Scientist: The target is a MarR family transcriptional regulator, the 2-MHQ and catechol-resistance regulon repressor from Thermodesulfobacteriota: MRKQPEKSQRQALNLYVKLMRATNRVTGDIHRHLAADKLTHSQFAVLEALYHLGPLSQGELGAKILRSNANLTTVVDSLEKKDLVRRMRAPEDRRRVTVTLTDAGEKLIGRVFPRHAKIVEHEFSVLSADEQEQLATLLKKLGKGK

The starting design is a 66-residue minibinder: MTEEEYNKEVESLKEILIDDFKDYIEKIKKTYEEAGVDPKDEKNYLKGKREEFKEILKFFDKLAYQ

This is the structural model for those sequences.
């Protein structure tokens, strides 16, 4: 007779819910803190990528920003309206858009990034250093699926 | 555990996710308003988030015994 969902399935469902809640709490808090600089998380992610890696095409930006539900063109448009980035067409392919920081964009992200890094540190501070390392190991294993 | 008990557990987890998502969405809305994002772009982003969440809820709906 019957193979009912047992301890392992119930454990996995509870773990899935905890993972989703933790993700939402951390990213939601990060959204709230970025509001003080009048940036969304997606806008910040674009600025951060350009700050550390230099000019990038929109394709390259998409690859660097892990989970983005935002339309990347829309995010770059909003940053361009704020004079934080500018678009240029690549010399070798006019259909390819390269995005770069303006002077204002560079100054903003250079100020915001160190503060954001401290906020991220604080978000995980409920876990000890050892717990953070263990969690990172487990999340790496889970994320690879192997 | 009975099928009815399992279904109640699944519903409880679903309700937890719904409440959590409502809070998360509100934080996003406030951030987008403070950032001065075009209302159309805000609506599109939030729509995408809600559609993504609906897929998660459908997964939980499929777990229940019918």
């Amino acid at each position: 007779m019957r193979k009912q969902p047992e301890k392992s399935q119930r454990q996995a469902l509870n773990l899935y819910v905890k993972l989703m809640r933790a993700t939402n709490r951390v990213t939601g808090d990060i959204h709230r803190h970025l509001a003080a600089d009048k940036l969304t998380h997606s806008q910040f992610a674009v600025l951060e990528a350009l700050y550390h890696l230099g000019p990038l095409s929109q394709g390259e930006l998409g690859a660097k920003i892990l989970r983005s539900n935002a339309n990347l063109t829309t995010v770059v448009d909003s940053l361009e309206k704020k004079d934080l980035v500018r678009r240029m067409r690549a010399p070798e392919d006019r259909r390819r858009v390269t995005v770069t920081l303006t002077d204002a964009g560079e100054k903003l992200i250079g100020r915001v990034f160190p503060r954001h890094a401290k906020i991220v540190e604080h978000e995980f501070s409920v876990l000890s250093a050892d717990e953070q390392e263990q969690l990172a190991t487990l999340l790496k294993k889970l994320g690879k699926g192997k | 555990m009975t099928e009815e008990e399992y279904n109640k557990e699944v519903e409880s987890l679903k309700e937890i996710l719904i409440d959590d998502f409502k809070d998360y969405i509100e934080k996003i809305k406030k951030t987008y308003e403070e950032a001065g994002v075009d209302p159309k772009d805000e609506k599109n982003y939030l729509k995408g988030k809600r559609e993504e969440f609906k897929e998660i809820l459908k997964f939980f709906d499929k777990l229940a015994y019918q």

Where does it sit?

Colleague: Its two helices lie along a helical stretch of the target, from Q9 to A35. That surface runs from charged R10, through hydrophobic L13, Y16, V17 and M20, to more polar N24, D29 and H31. The binder also reaches the target's K38 to T40 loop and the region around T74. Every structure and outcome here comes from computation, with nothing measured.

Scientist: What does E52F do in the first trial?

Colleague: Binder E52 hydrogen-bonds to target N69. Predicted affinity is about the same after the substitution, so the starting design remains the current lead. The phenylalanine only grazes target M20, which suggests that little is gained or lost.

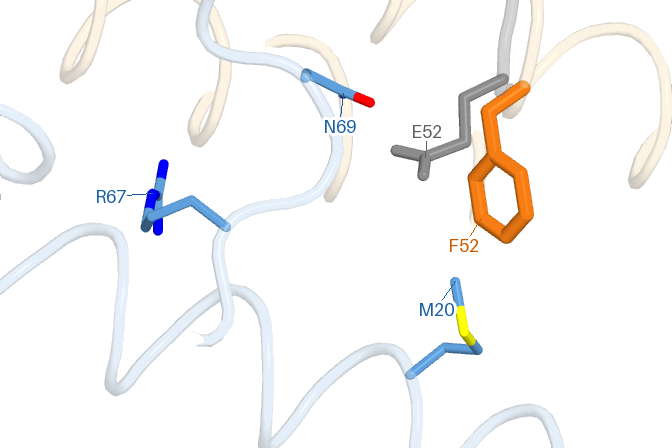
E52F near target M20, R67 and N69, with the old side chain gray, the new one orange and target residues blue. Dashes in these pictures mark polar contacts in a single prediction; the text goes by what most predictions agree on, which may be fewer bonds.

Scientist: And K27R+T31D?

Colleague: In the first helix, K27 touches target G28 and forms a salt bridge with D29, while T31 meets target A35 and hydrogen-bonds to the H31 backbone. Predicted affinity is much higher, and this becomes the current lead. The pose shifts: R27 keeps the bridge and also rests against D29, and D31 pairs with target R32. Matching both target charges probably helps, though neither substitution is tested alone.

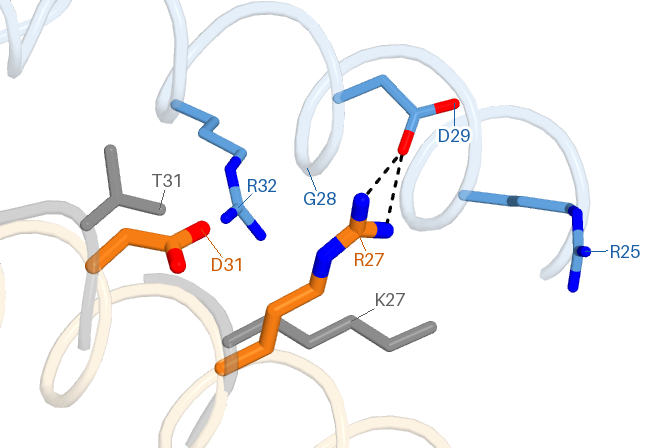
K27R+T31D with target G28, D29 and R32, the old binder laid onto the new pose.

Scientist: What about D41W, in the second helix?

Colleague: In the shifted pose, D41 hydrogen-bonds to target Q43 and S78 and forms a salt bridge with K82. With tryptophan, predicted affinity is far lower. W41 merely lies against S78, and a few contacts elsewhere go. A bulky ring apparently cannot replace a carboxylate that satisfies several polar partners.

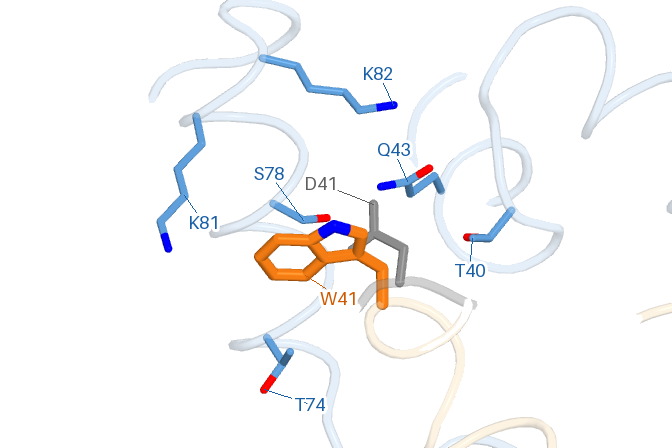
D41W among target Q43, S78 and K82.

Scientist: Suppose it comes as R27N+D41W?

Colleague: That also replaces the arginine paired with target D29. Again predicted affinity is far lower than the current lead's. The short, neutral N27 finds no lasting partner, and W41 touches target T74 and S78. Since D41W alone is so damaging, the cost of R27N is unclear.

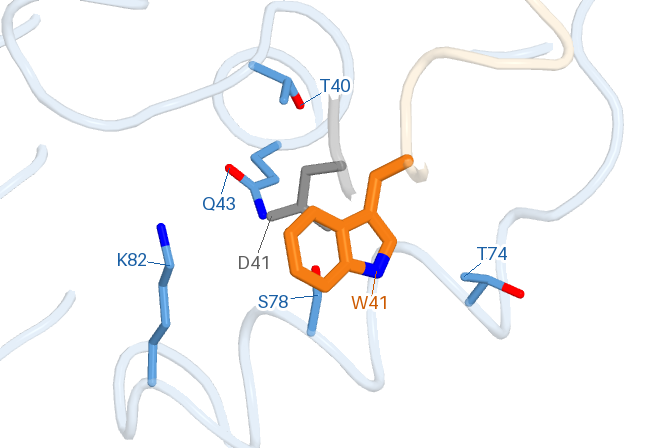
D41W beside target Q43, T74, S78 and K82.

Scientist: How does E9Y+G36W fare?

Colleague: Binder E9 has a salt bridge to target R10, and G36, in the loop between the helices, brushes target K38. The pair gives much lower predicted affinity. The variant cannot be placed reliably on the target, so there are no contacts to show which substitution is responsible.

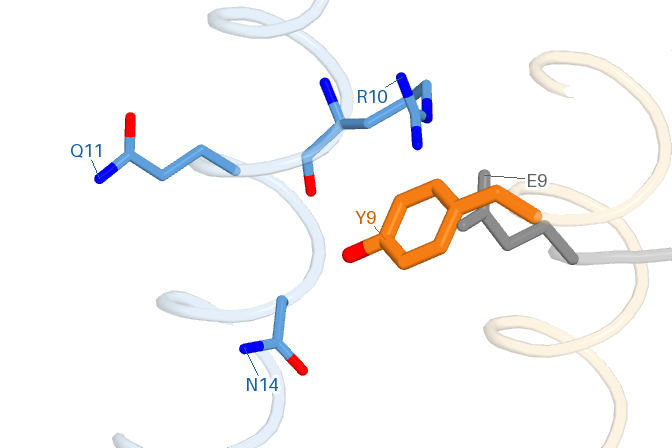
E9Y near target R10, Q11 and N14, the variant laid onto the earlier design's pose.

Scientist: And E9I by itself?

Colleague: This changes only the glutamate facing target R10, and predicted affinity is lower. Isoleucine leans on R10 but cannot pair with its charge. That contact seems too little to repay the lost salt bridge, even though binder D20 gains one with target R21.

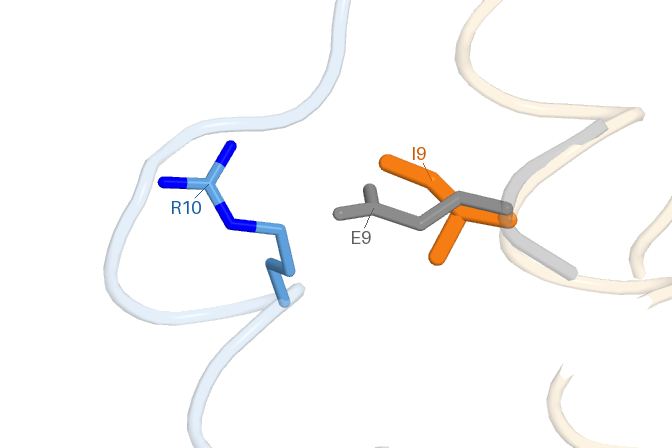
E9I next to target R10.

Scientist: What happens with D31S+A35G?

Colleague: Binder D31 pairs with target R32, while binder A35 touches target A35 and makes a backbone hydrogen bond to K38. Predicted affinity is essentially unchanged, and the current lead stays. S31 contacts target H31 and R32 without a salt bridge, and G35 keeps the backbone bond. New hydrogen bonds from binder Y24 and Y32 to target H31 may compensate, or the bridge may be dispensable.

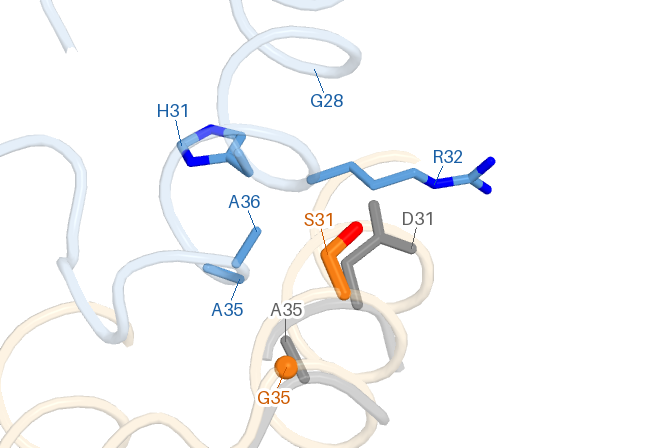
D31S+A35G with target H31, R32 and A35.

Scientist: What about D20K+D31E?

Colleague: Binder D20 lies against target R21 and hydrogen-bonds to N24, and D31 has its bridge to target R32. Predicted affinity comes out far lower, with no dependable pose. A lysine beside R21 could be repelled, but that is conjecture, and the longer acid at 31 may contribute.

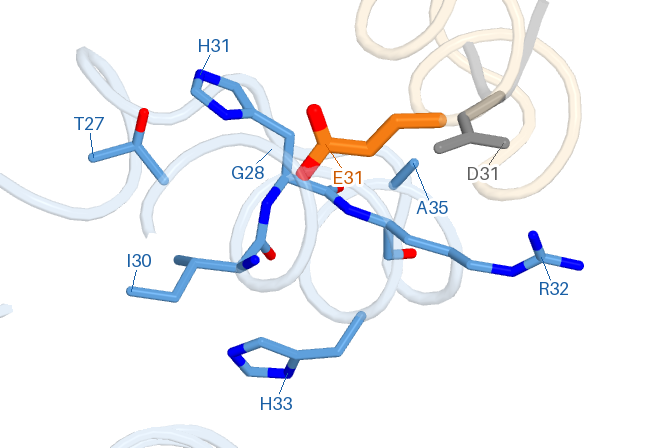
D31E near target H31 and R32, the variant laid onto the earlier design's pose.

Scientist: And Y24G+E52H?

Colleague: Binder Y24 covers target N24, T27 and G28 and hydrogen-bonds to T27, whereas E52 now scarcely reaches target S68. Here predicted affinity is much lower. Neither new residue holds a contact. Position 52 tolerates a change in the first trial, so I suspect Y24G, which removes a broad ring and puts flexible glycine inside a helix.

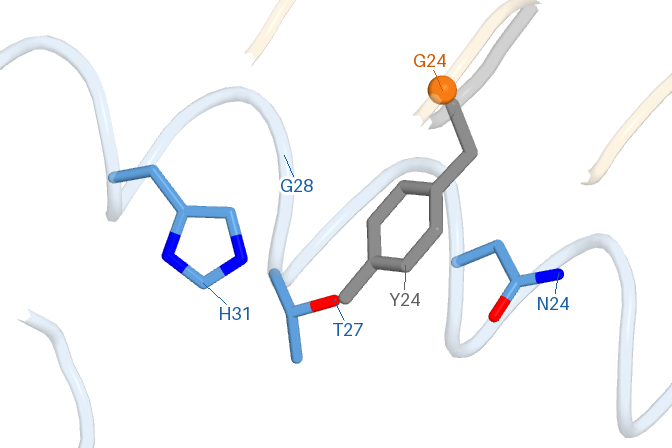
Y24G opposite target N24, T27, G28 and H31.

Scientist: What comes of E9D+I28Q?

Colleague: Binder E9 pairs with target R10, and I28 rests on target H31. The result is far lower predicted affinity. Yet D9 keeps the salt bridge, and Q28 still touches H31 and adds a hydrogen bond to it. Binder Y24 loses its bond to target T27, but the contacts hardly explain so large a drop.

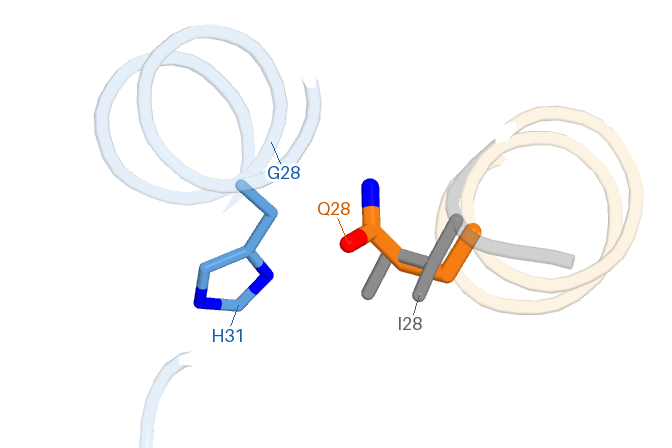
I28Q beside target G28 and H31.

Scientist: How about E9W+Y32F?

Colleague: Alongside E9 and its bridge to target R10, this changes Y32, which sits against target H31, A35 and T40. Predicted affinity is higher, making this the current lead. W9 spreads across target R10 and L13, and F32 keeps the tyrosine's contacts, although binder D31 loses its salt bridge. The broad indole may supply surface that isoleucine cannot, but the credit could also belong to F32.

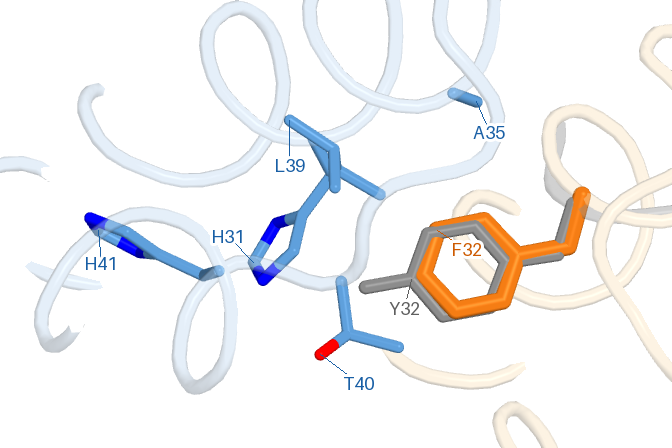
Y32F among target H31, A35 and T40.

Scientist: What does F60N do?

Colleague: Late in the second helix, F60 contacts target Y16 and V17. Predicted affinity barely moves, so the substitution is not kept. N60 still touches Y16, and binder I56 gains contacts with target Y16 and M20, perhaps offsetting the missing ring.

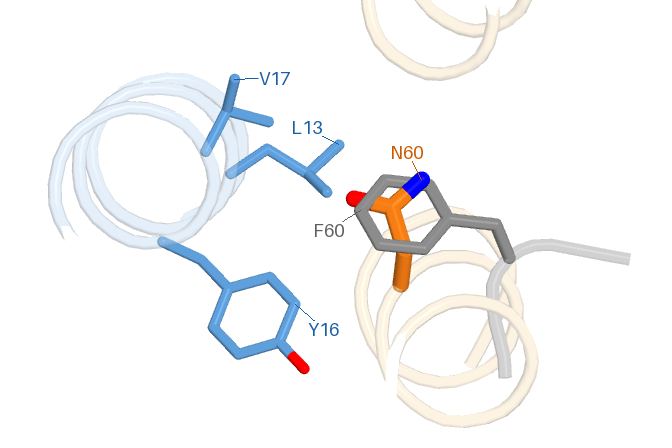
F60N facing target L13, Y16 and V17.

Scientist: And N7D?

Colleague: Binder N7, early in the first helix, has no consistent target partner. With aspartate, predicted affinity is higher, and the current lead takes it on. D7 forms a salt bridge with target R2, and some second-helix contacts rearrange. Because the side chain hardly changes size, the added charge is the likely cause.

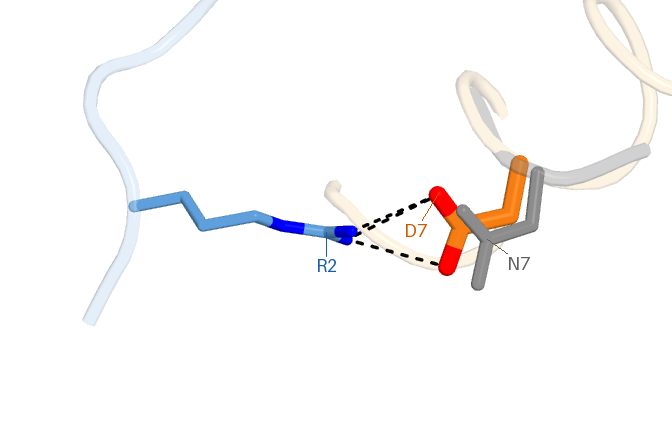
N7D beside target R2.

Scientist: What about G36I+N44D?

Colleague: Binder G36 skims target K38, and N44 touches target T74. Predicted affinity is much lower, though both replacements keep those same contacts. Elsewhere, binder F32 loses target H31 and binder I56 loses target M20. Both trials replacing G36 fare badly, so the loop may need glycine's backbone freedom, but neither isolates it.

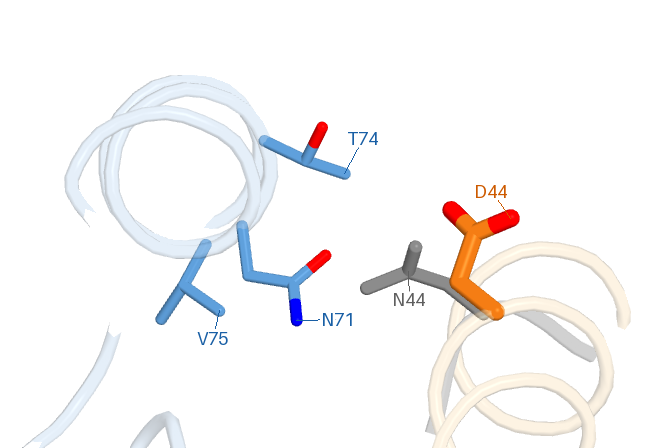
N44D near target N71, T74 and V75.

Scientist: And V37N, in the same loop?

Colleague: Binder V37 nestles against target A35 and K38. This substitution leaves predicted affinity far lower. N37 instead touches target T40 and hydrogen-bonds to Q43, while distant contacts disappear, including binder D20's bridge to target R21. The valine probably helps seat the whole binder in a way the new hydrogen bond does not.

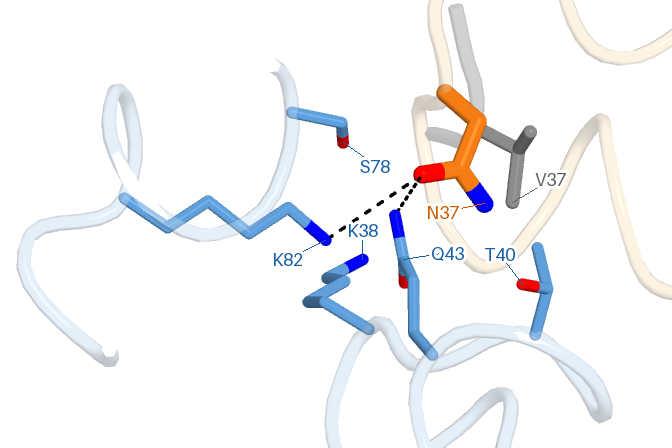
V37N with target K38, T40 and Q43, the old binder laid onto the new pose.

Scientist: How does W9F+R27K compare?

Colleague: By now W9 contacts target R10, L13 and N14, and R27 still meets target G28 and D29. Predicted affinity is lower. F9 retains those partners with a smaller ring, and K27 keeps the D29 bridge but comes near positively charged target R32. Less buried surface, repulsion or both could account for it.

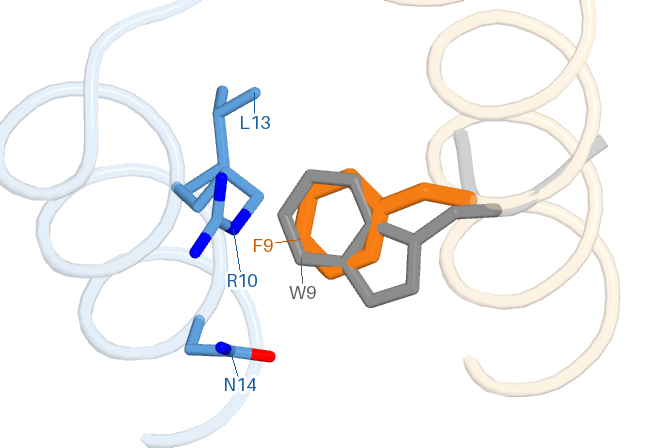
W9F against target R10, L13 and N14.

Scientist: What happens with Y45F?

Colleague: In the second helix, Y45 lies against target H31, T40, H41 and S42 and hydrogen-bonds to H31. Predicted affinity holds about level, and the current lead keeps tyrosine. F45 preserves the ring contacts while binder Y24 picks up a hydrogen bond to H31, so the hydroxyl at 45 appears optional.

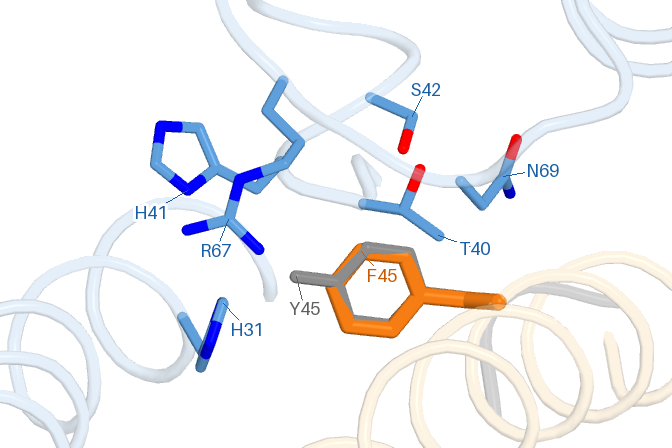
Y45F among target H31, T40, H41 and S42.

Scientist: And F59L+Y65D?

Colleague: Binder F59 rests on target Y16, and Y65 just reaches target R2. Together the substitutions give lower predicted affinity. L59 still meets Y16, and D65 has no stable contact. Binder F60 and A64 lose target L13, and binder D20 loses its salt bridge. The helix end may sit less snugly, though either substitution could be the cause.

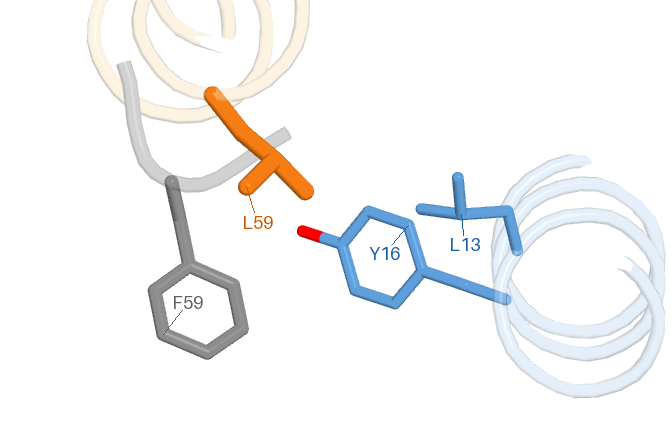
F59L beside target L13 and Y16.

Scientist: Which design is best overall?

Colleague: The one carrying N7D+E9W+K27R+T31D+Y32F: MTEEEYDKWVESLKEILIDDFKDYIERIKKDFEEAGVDPKDEKNYLKGKREEFKEILKFFDKLAYQ

Its predicted affinity is much higher than the starting design's, and its interface is modelled with confidence.

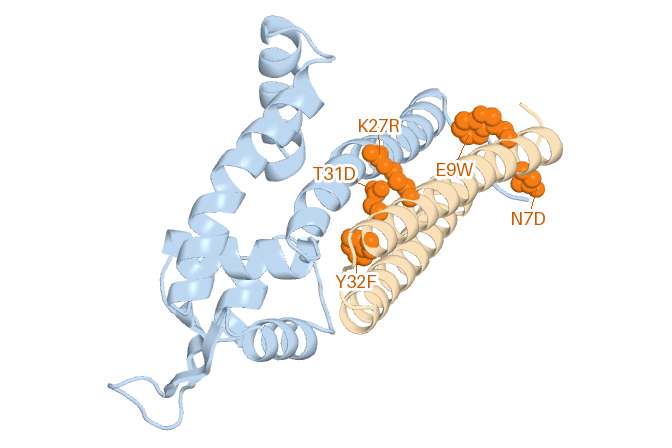
The final complex, with the target pale blue, the binder pale orange and side chains that differ from the start as orange spheres.

Scientist: So what does this target want from a binder?

Colleague: The predictions favor hydrophobic contact along the target helix, with matching charges around it. The clearest evidence, from single substitutions, supports aspartate at binder position 7 for target R2, aspartate at 41 for target Q43, S78 and K82, and valine at 37 against target A35 and K38.

Paired substitutions point less firmly to tryptophan at 9 over target R10 and L13, arginine at 27 for target D29, aspartate at 20 near target R21, and tyrosine at 24 by target T27. Binder I28, F32 and Y45 surround target H31, while binder L13, L17 and I56, never varied, cover the hydrophobic patch. Positions 52 and 60 show some latitude, as do serine at 31 with glycine at 35, and phenylalanine at 45.

The predictions disfavor a bulky ring at 41, a polar amide at 37 and isoleucine at 9. They also suggest caution about replacing the loop glycine at 36, removing the ring at 24 or putting a positive charge at 20.